The surface this nanobody covers, on a TonB C-terminal domain-containing protein from Lentisphaerota, is made of beta strands and neighbouring loops, with a mix of aromatic, polar and charged side chains.

The target sequence: MKKYIITFAFLLALSLQAETYKEFLARFIPNKEIALPRAKNPKIRLEKIENEKIENITVIFYKRDGSIEQEITATKATISDLGNGKAELLLFDALIVATDEKGQNRKTTANQMSFKYEYQPVIIH

The starting nanobody: QVQLVESGGGLVQAGGSLRLSCAASGFTFSNYNVHWYRQAPGKEREWVAAIDSRIGKTHYADSVKGRFTISRDNAKNTVYLQMNSLKPEDTAVYYCNVEKYDGSGLSISYWGQGTQVTVSS

Co-folded model of the target and the binder:
Amino acid sequence: MKKYIITFAFLLALSLQAETYKEFLARFIPNKEIALPRAKNPKIRLEKIENEKIENITVIFYKRDGSIEQEITATKATISDLGNGKAELLLFDALIVATDEKGQNRKTTANQMSFKYEYQPVIIH
Amino acid sequence: QVQLVESGGGLVQAGGSLRLSCAASGFTFSNYNVHWYRQAPGKEREWVAAIDSRIGKTHYADSVKGRFTISRDNAKNTVYLQMNSLKPEDTAVYYCNVEKYDGSGLSISYWGQGTQVTVSS
């Protein structure tokens, strides 16, 4: 019993950490909230994805109290495998709305911004 | 407005030198790691060099070690890439990128629009 429990927990832990790029990419389901494992932030929503090309994406970062810290939107984005267990979500002409320390919203833009995520943090080559 | 503007690209003969600049506005470089990337026509984007946000430690791709030097001027909110002994294979659009970690294995970064470097033989 103890050996079986340890073996099961070990296999479960490996499954949670050994995500492939294909499995990671499959998390990006249109019109559903997407949460990344091992990341407290962000929450992601998109309208369409085809061949790693995304239409109308929203990325929201939250403060500890559950309020929005930052909301980023773009009509065009891509997701790609950088290798070494890392992926990149690249947004074009992004609109960034963030709450400053005084609680006021600030709007800015970025021609290109990206988010990098380690989908396989134990793979080093 | 968050903006990175690369400049200093151009046409140069093999063996020549160029200095690229990346000027930031709307944020302060001192909190970000800064990278240079390049992309030649029909090729994937390639990492070139980086300078770390805290102590200014530099890193280089093997293909440019000894020829390229990255440096930072925090007072001018600008990063430079000095490119010496240029080769035709260095021909690419060069992109400035800044990156900041949020402490959870996720990073946020911004990209410039790029500056063209063309090295003729």

Residues are numbered sequentially along each chain, not by an antibody scheme. The binder's CDR3 loop runs alongside the target from Q112 to K116, while its N-terminus meets target T108 and T109. Each round tries a mutation on the running best, initially the starting nanobody. All structures and binding effects here are predicted by computation, and none has been measured in a laboratory.

## Round 1: Glutamate at 104

Binder S104, in CDR3, only grazes target R38 and A39. What happens with S to E at position 104?

The design ranks about the same, and the mutation is set aside. E104 brushes the same residues, apparently without pairing with the arginine, so a nearby opposite charge does not guarantee a salt bridge. Elsewhere, binder R45 loses its salt bridge with target E88.

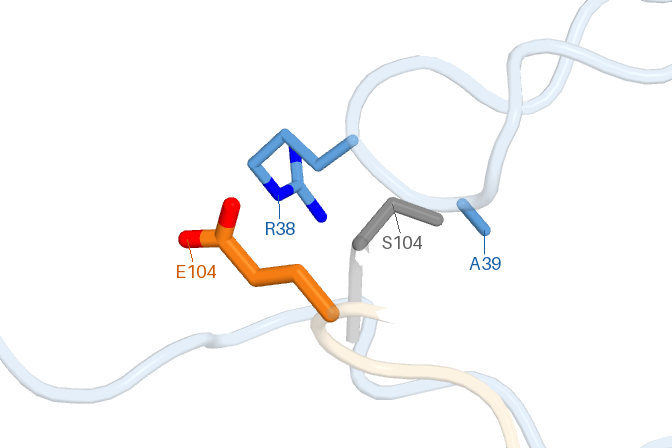
S to E at position 104, with the old side chain in gray, the new one in orange, and target R38 and A39 in blue. In every panel, a dashed line is a polar contact in that particular model; a bond that most other predictions lack is treated as absent in the text.

## Round 2: Arginine at 99

Binder E99, also in CDR3, forms a salt bridge with target K116. How does E to R at position 99 fare?

It brings a large predicted loss, so E99 stays. The binder can no longer be placed reliably on the target. The likely reason is that an attractive pair has become two positive charges facing each other.

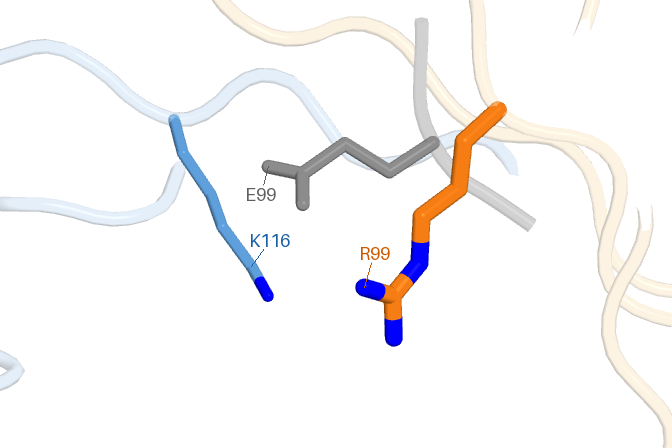
E to R at position 99, with target K116.

## Round 3: Asparagine at 104

Binder S104 still sits at the fringe of target R38 and A39. What should we expect from S to N at position 104?

This design ranks better and becomes the running best. N104 makes only glancing contact, now with target Y117, which does not explain the gain.

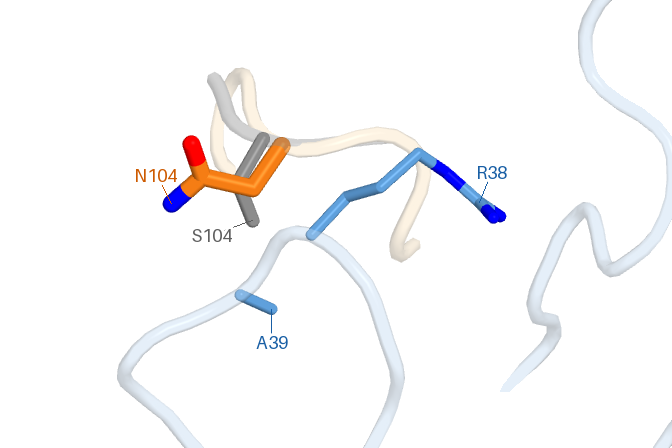
S to N at position 104, with target R38 and A39.

## Round 4: Aspartate at 107

In CDR3, binder S107 shares a backbone hydrogen bond with target K116. What does S to D at position 107 do?

It is predicted to weaken binding greatly and is discarded. No dependable bound arrangement emerges, so there are no new contacts to inspect. Perhaps the backbone pairing is sensitive to the side chain it carries, even when that side chain's charge complements the lysine.

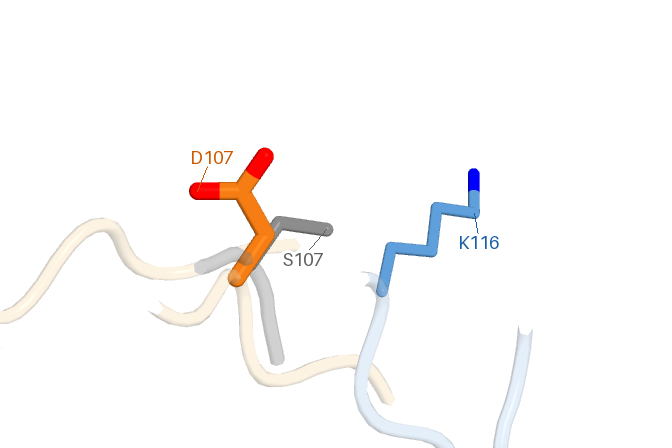
S to D at position 107, with target K116.

## Round 5: Aspartate at 109

Further along CDR3, binder S109 hydrogen bonds to target S114 through both backbone and side chain. Where does S to D at position 109 leave the design?

It ranks far worse, and the serine stays. The model cannot settle how the binder docks. A larger, charged group may be hard to accommodate where the chains run so close.

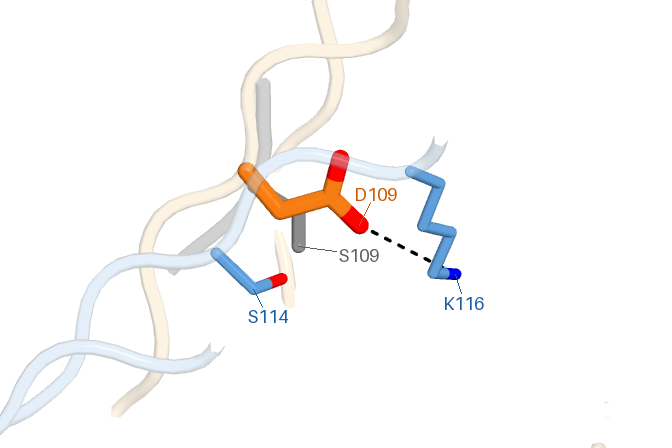
S to D at position 109, with target S114 and K116.

## Round 6: Tryptophan at 109

Start again from binder S109 and its hydrogen bonds to target S114. What about S to W at position 109?

The predicted loss is again large, and the mutation is dropped. The binder's placement is uncertain here too. Aspartate and tryptophan have little in common except being bigger than serine, which suggests that space is limited.

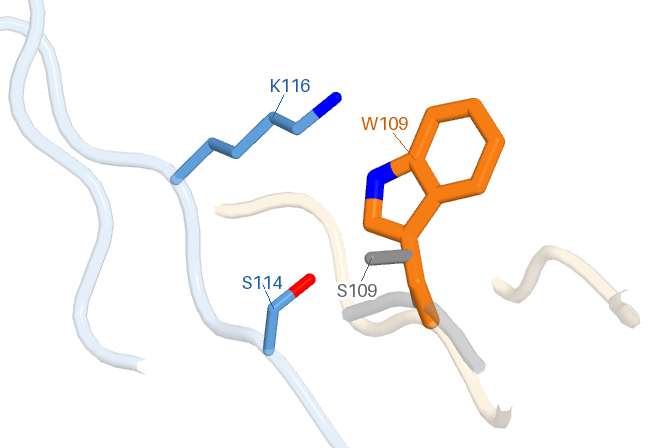
S to W at position 109, with target S114 and K116.

## Round 7: Threonine at 107

Binder S107 pairs with the backbone of target K116. How does the design respond to S to T at position 107, which keeps the hydroxyl and adds a methyl group?

It ranks worse, so S107 remains. T107 preserves the bond to K116, but a backbone hydrogen bond that the running best makes between binder G105 and target E118 disappears. The branched side chain may nudge the adjoining loop out of line.

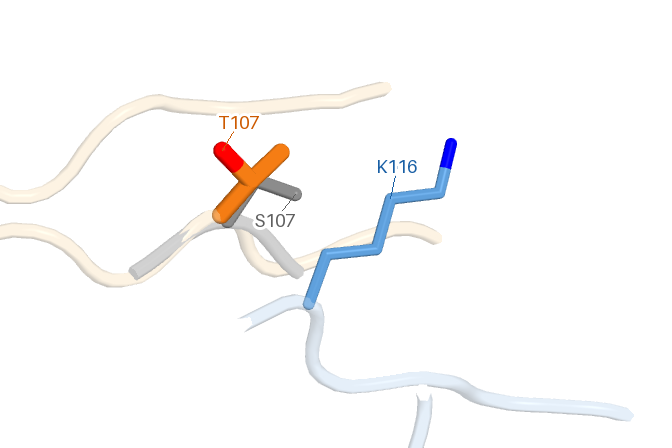
S to T at position 107, with target K116.

## Round 8: Arginine at 107

Consider the same binder S107, bonded through its backbone to target K116. What follows from S to R at position 107?

A large predicted loss follows, leaving the running best unchanged. The complex has no trustworthy geometry. Repulsion from K116 could contribute, but negative, neutral and positive replacements have all lost ground, so serine's compact shape is the likelier common factor.

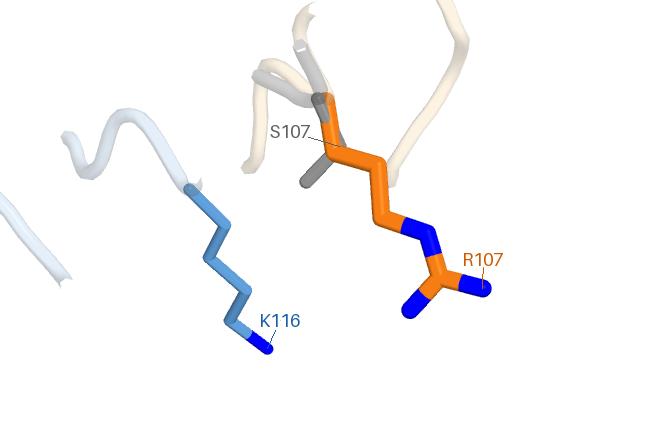
S to R at position 107, with target K116.

## Round 9: Alanine at 102

Binder D102 lies in CDR3 and has no lasting contact with the target. What comes of D to A at position 102?

The result is a predicted gain, and A102 joins N104 in the running best. The alanine has no steady partner either, while binder R45 loses its salt bridge with target E88 and binder W111 its hydrogen bond to target S114. These contacts do not account for the improvement, which may arise within the loop itself.

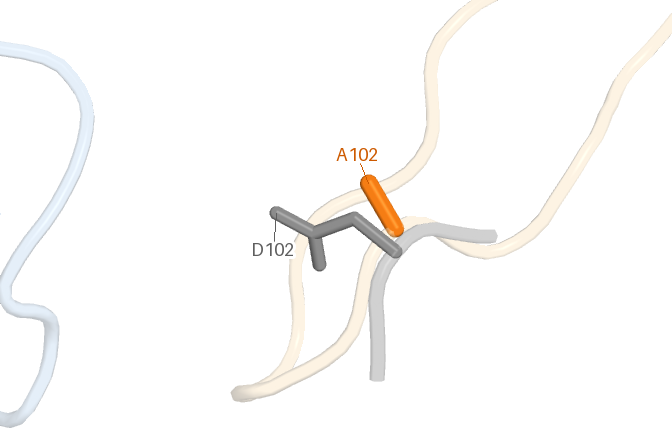
D to A at position 102, with no target residue near enough to draw.

## Round 10: Glycine at 109

Binder S109 engages target S114 with both its backbone and its hydroxyl. How does S to G at position 109 compare?

It is predicted to strengthen binding greatly and is carried forward. G109 keeps only the backbone bond to S114, and binder N97 gains a hydrogen bond to target K116. Removing the side chain probably lets the chains settle closer, a fit that seems worth more than the hydroxyl's bond.

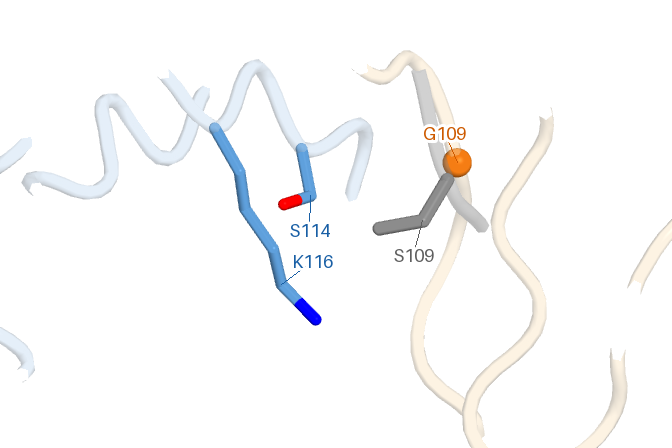
S to G at position 109, with target S114 and K116.

## Round 11: Leucine at 109

Binder G109 now meets target S114 backbone to backbone. What is the effect of G to L at position 109?

The design ranks far worse, and glycine stays. The binder docks differently, with L109 resting against target Q112 and S114 and its backbone bond moved to Q112. As with aspartate and tryptophan, the added bulk appears not to fit the original arrangement.

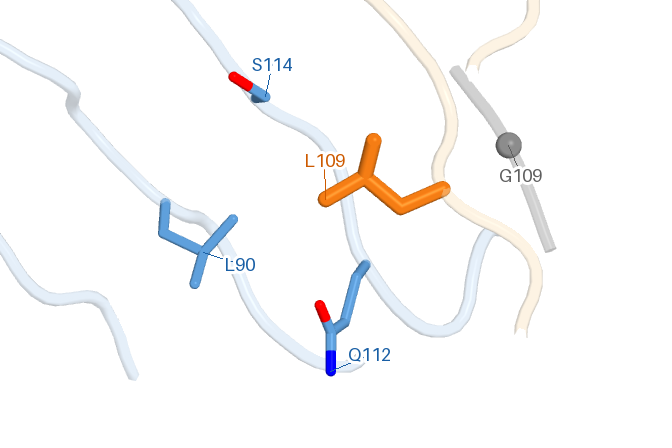
G to L at position 109, with the old binder overlaid on the new pose beside target L90, Q112 and S114.

## Round 12: Tyrosine at 104

In the running best, binder N104 now lies against target A39. How does N to Y at position 104 turn out?

Predicted binding is essentially unchanged, and N104 is retained. Y104 leans on the same alanine. The ring finds no further partner, suggesting that this position has room for bulk but little use for it.

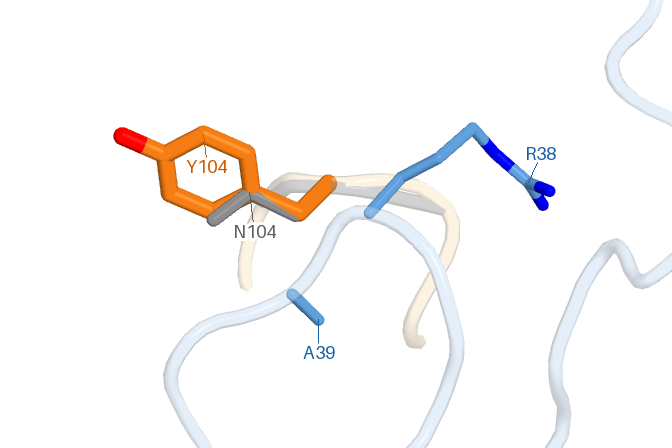
N to Y at position 104, with target R38 and A39.

## Round 13: Isoleucine at 106

Binder L106, in CDR3, presses against the ring of target F61. What happens on changing L to I at position 106?

The two designs rank about level, so leucine stays. I106 contacts target L36 and Y117 instead of F61. This hydrophobic patch seems to offer either isomer a comparable resting place.

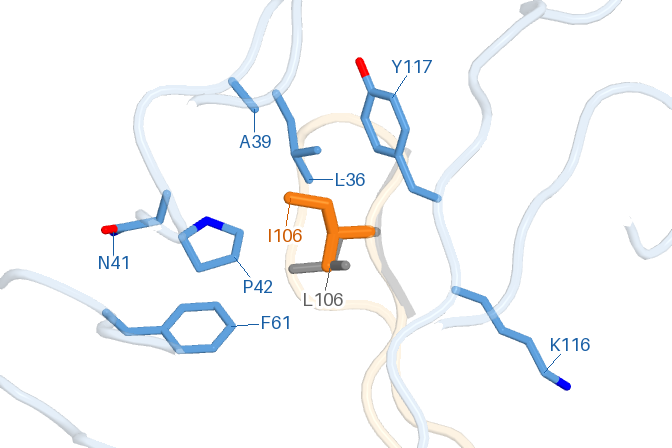
L to I at position 106, with target residues including L36, F61 and Y117.

## Round 14: Valine at 110

At the end of CDR3, binder Y110 covers target A110 and M113. What would you expect of Y to V at position 110?

It is predicted to weaken binding and is not kept. V110 merely skims target Q112, and the bond from binder N97 to target K116 is lost. Valine is hydrophobic but probably too short to span the surface under the ring.

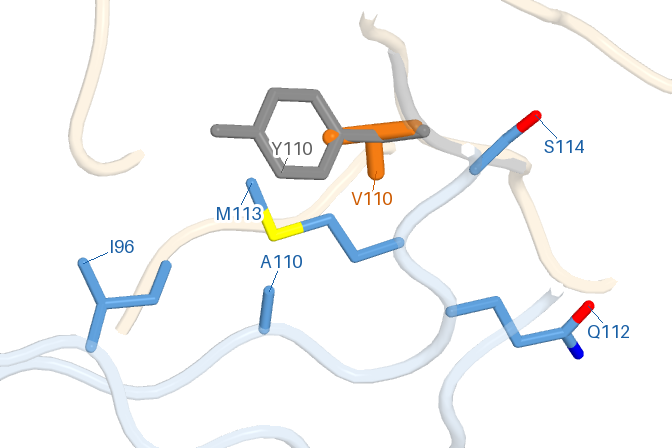
Y to V at position 110, with target residues including A110, Q112 and M113.

## Round 15: Aspartate at 106

Return to binder L106 and its contact with target F61. Where does L to D at position 106 rank?

It ranks far worse, and L106 remains. D106 lies against target Y117 and hydrogen bonds to the backbone of target E118, while binder N104 trades its contact with target A39 for a bond to the backbone of R38. Binder N97 and G105 lose their bonds to target K116 and E118, respectively. The new polar contacts apparently cannot repay those losses and the cost of a charge on a hydrophobic patch.

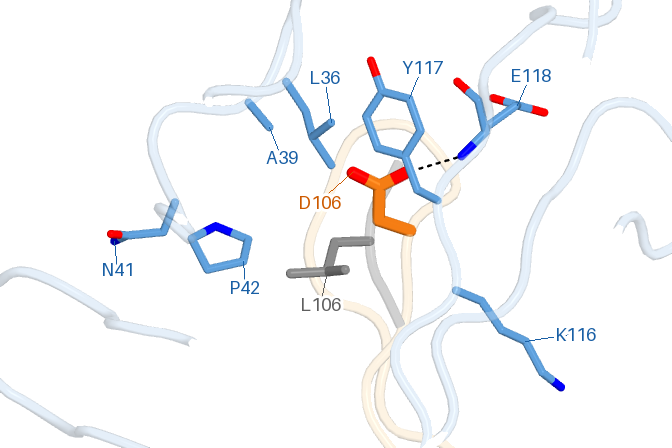
L to D at position 106, with target residues including A39, Y117 and E118.

## Round 16: Glutamate at 110

The ring of binder Y110 rests on target A110 and M113. What does Y to E at position 110 bring?

It brings a large predicted loss and is set aside. E110 still touches target A110 and hydrogen bonds to the backbone of target N111, but contact with M113 is gone, as is a bond from binder Q1 to N111. A carboxylate is probably a poor cover for these nonpolar side chains.

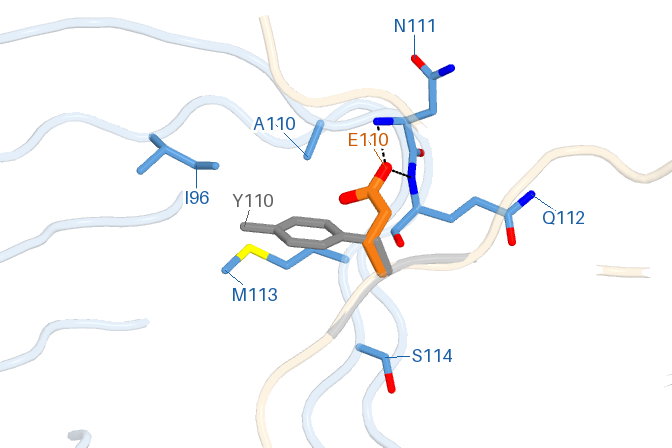
Y to E at position 110, with target residues including A110, N111 and M113.

## Round 17: Phenylalanine at 110

Binder Y110 meets target A110 and M113 with a ring that carries a hydroxyl. How does Y to F at position 110, which removes that hydroxyl, fare?

The ranking hardly moves, and tyrosine is retained. F110 sits on the same two residues. Taken with valine and glutamate, this suggests that the ring does the work and the hydroxyl is dispensable.

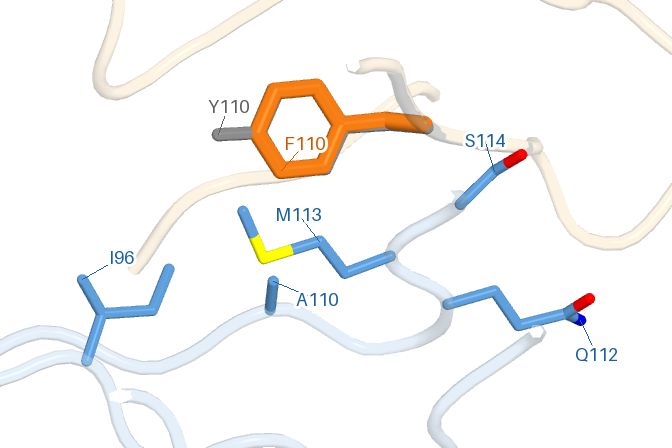
Y to F at position 110, with target residues including A110 and M113.

## What this target wants

The best design overall is: QVQLVESGGGLVQAGGSLRLSCAASGFTFSNYNVHWYRQAPGKEREWVAAIDSRIGKTHYADSVKGRFTISRDNAKNTVYLQMNSLKPEDTAVYYCNVEKYAGNGLSIGYWGQGTQVTVSS

It carries S to N at position 104, D to A at position 102 and S to G at position 109. It ranks far better than the start, and its interface is modelled with confidence.

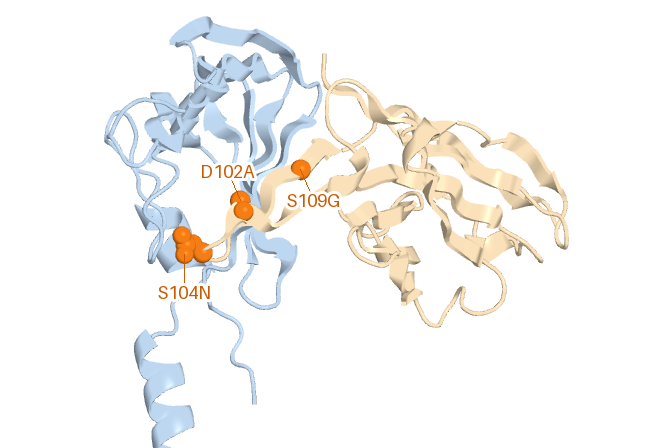
The whole final complex, with the target in pale blue, the binder in pale orange and the side chains that differ from the start as orange spheres.

The predictions favor a binder that lies along the target like an added beta strand. Binder G105, S107, G109 and W111 pair with the backbones of target E118, K116, S114 and Q112, respectively. Where this row is tested, small residues do best: serine at 107 and glycine at 109.

Between them, the predictions favor hydrophobic side chains. Binder position 106 takes leucine or isoleucine, and position 110 prefers an aromatic ring over target A110 and M113. Binder I108 lies against target F61 and F115, though no round tests it. Also untested are binder Q1 and V2, which meet target T108 to N111, and the hydrogen bond from binder W111 to target E88.

Target K116 is met by the negative charge of binder E99 and a hydrogen bond from binder N97. At the margin, alanine is preferred to aspartate at binder position 102, and asparagine or tyrosine serves at 104, for reasons the contacts leave unclear.

The predictions argue against reversing the binder's charge at 99, adding bulk at 107 or 109, placing an acid at 106 or 110, and giving up the ring at 110. On this surface they reward close backbone pairing and covered hydrophobic patches more consistently than an extra side-chain hydrogen bond.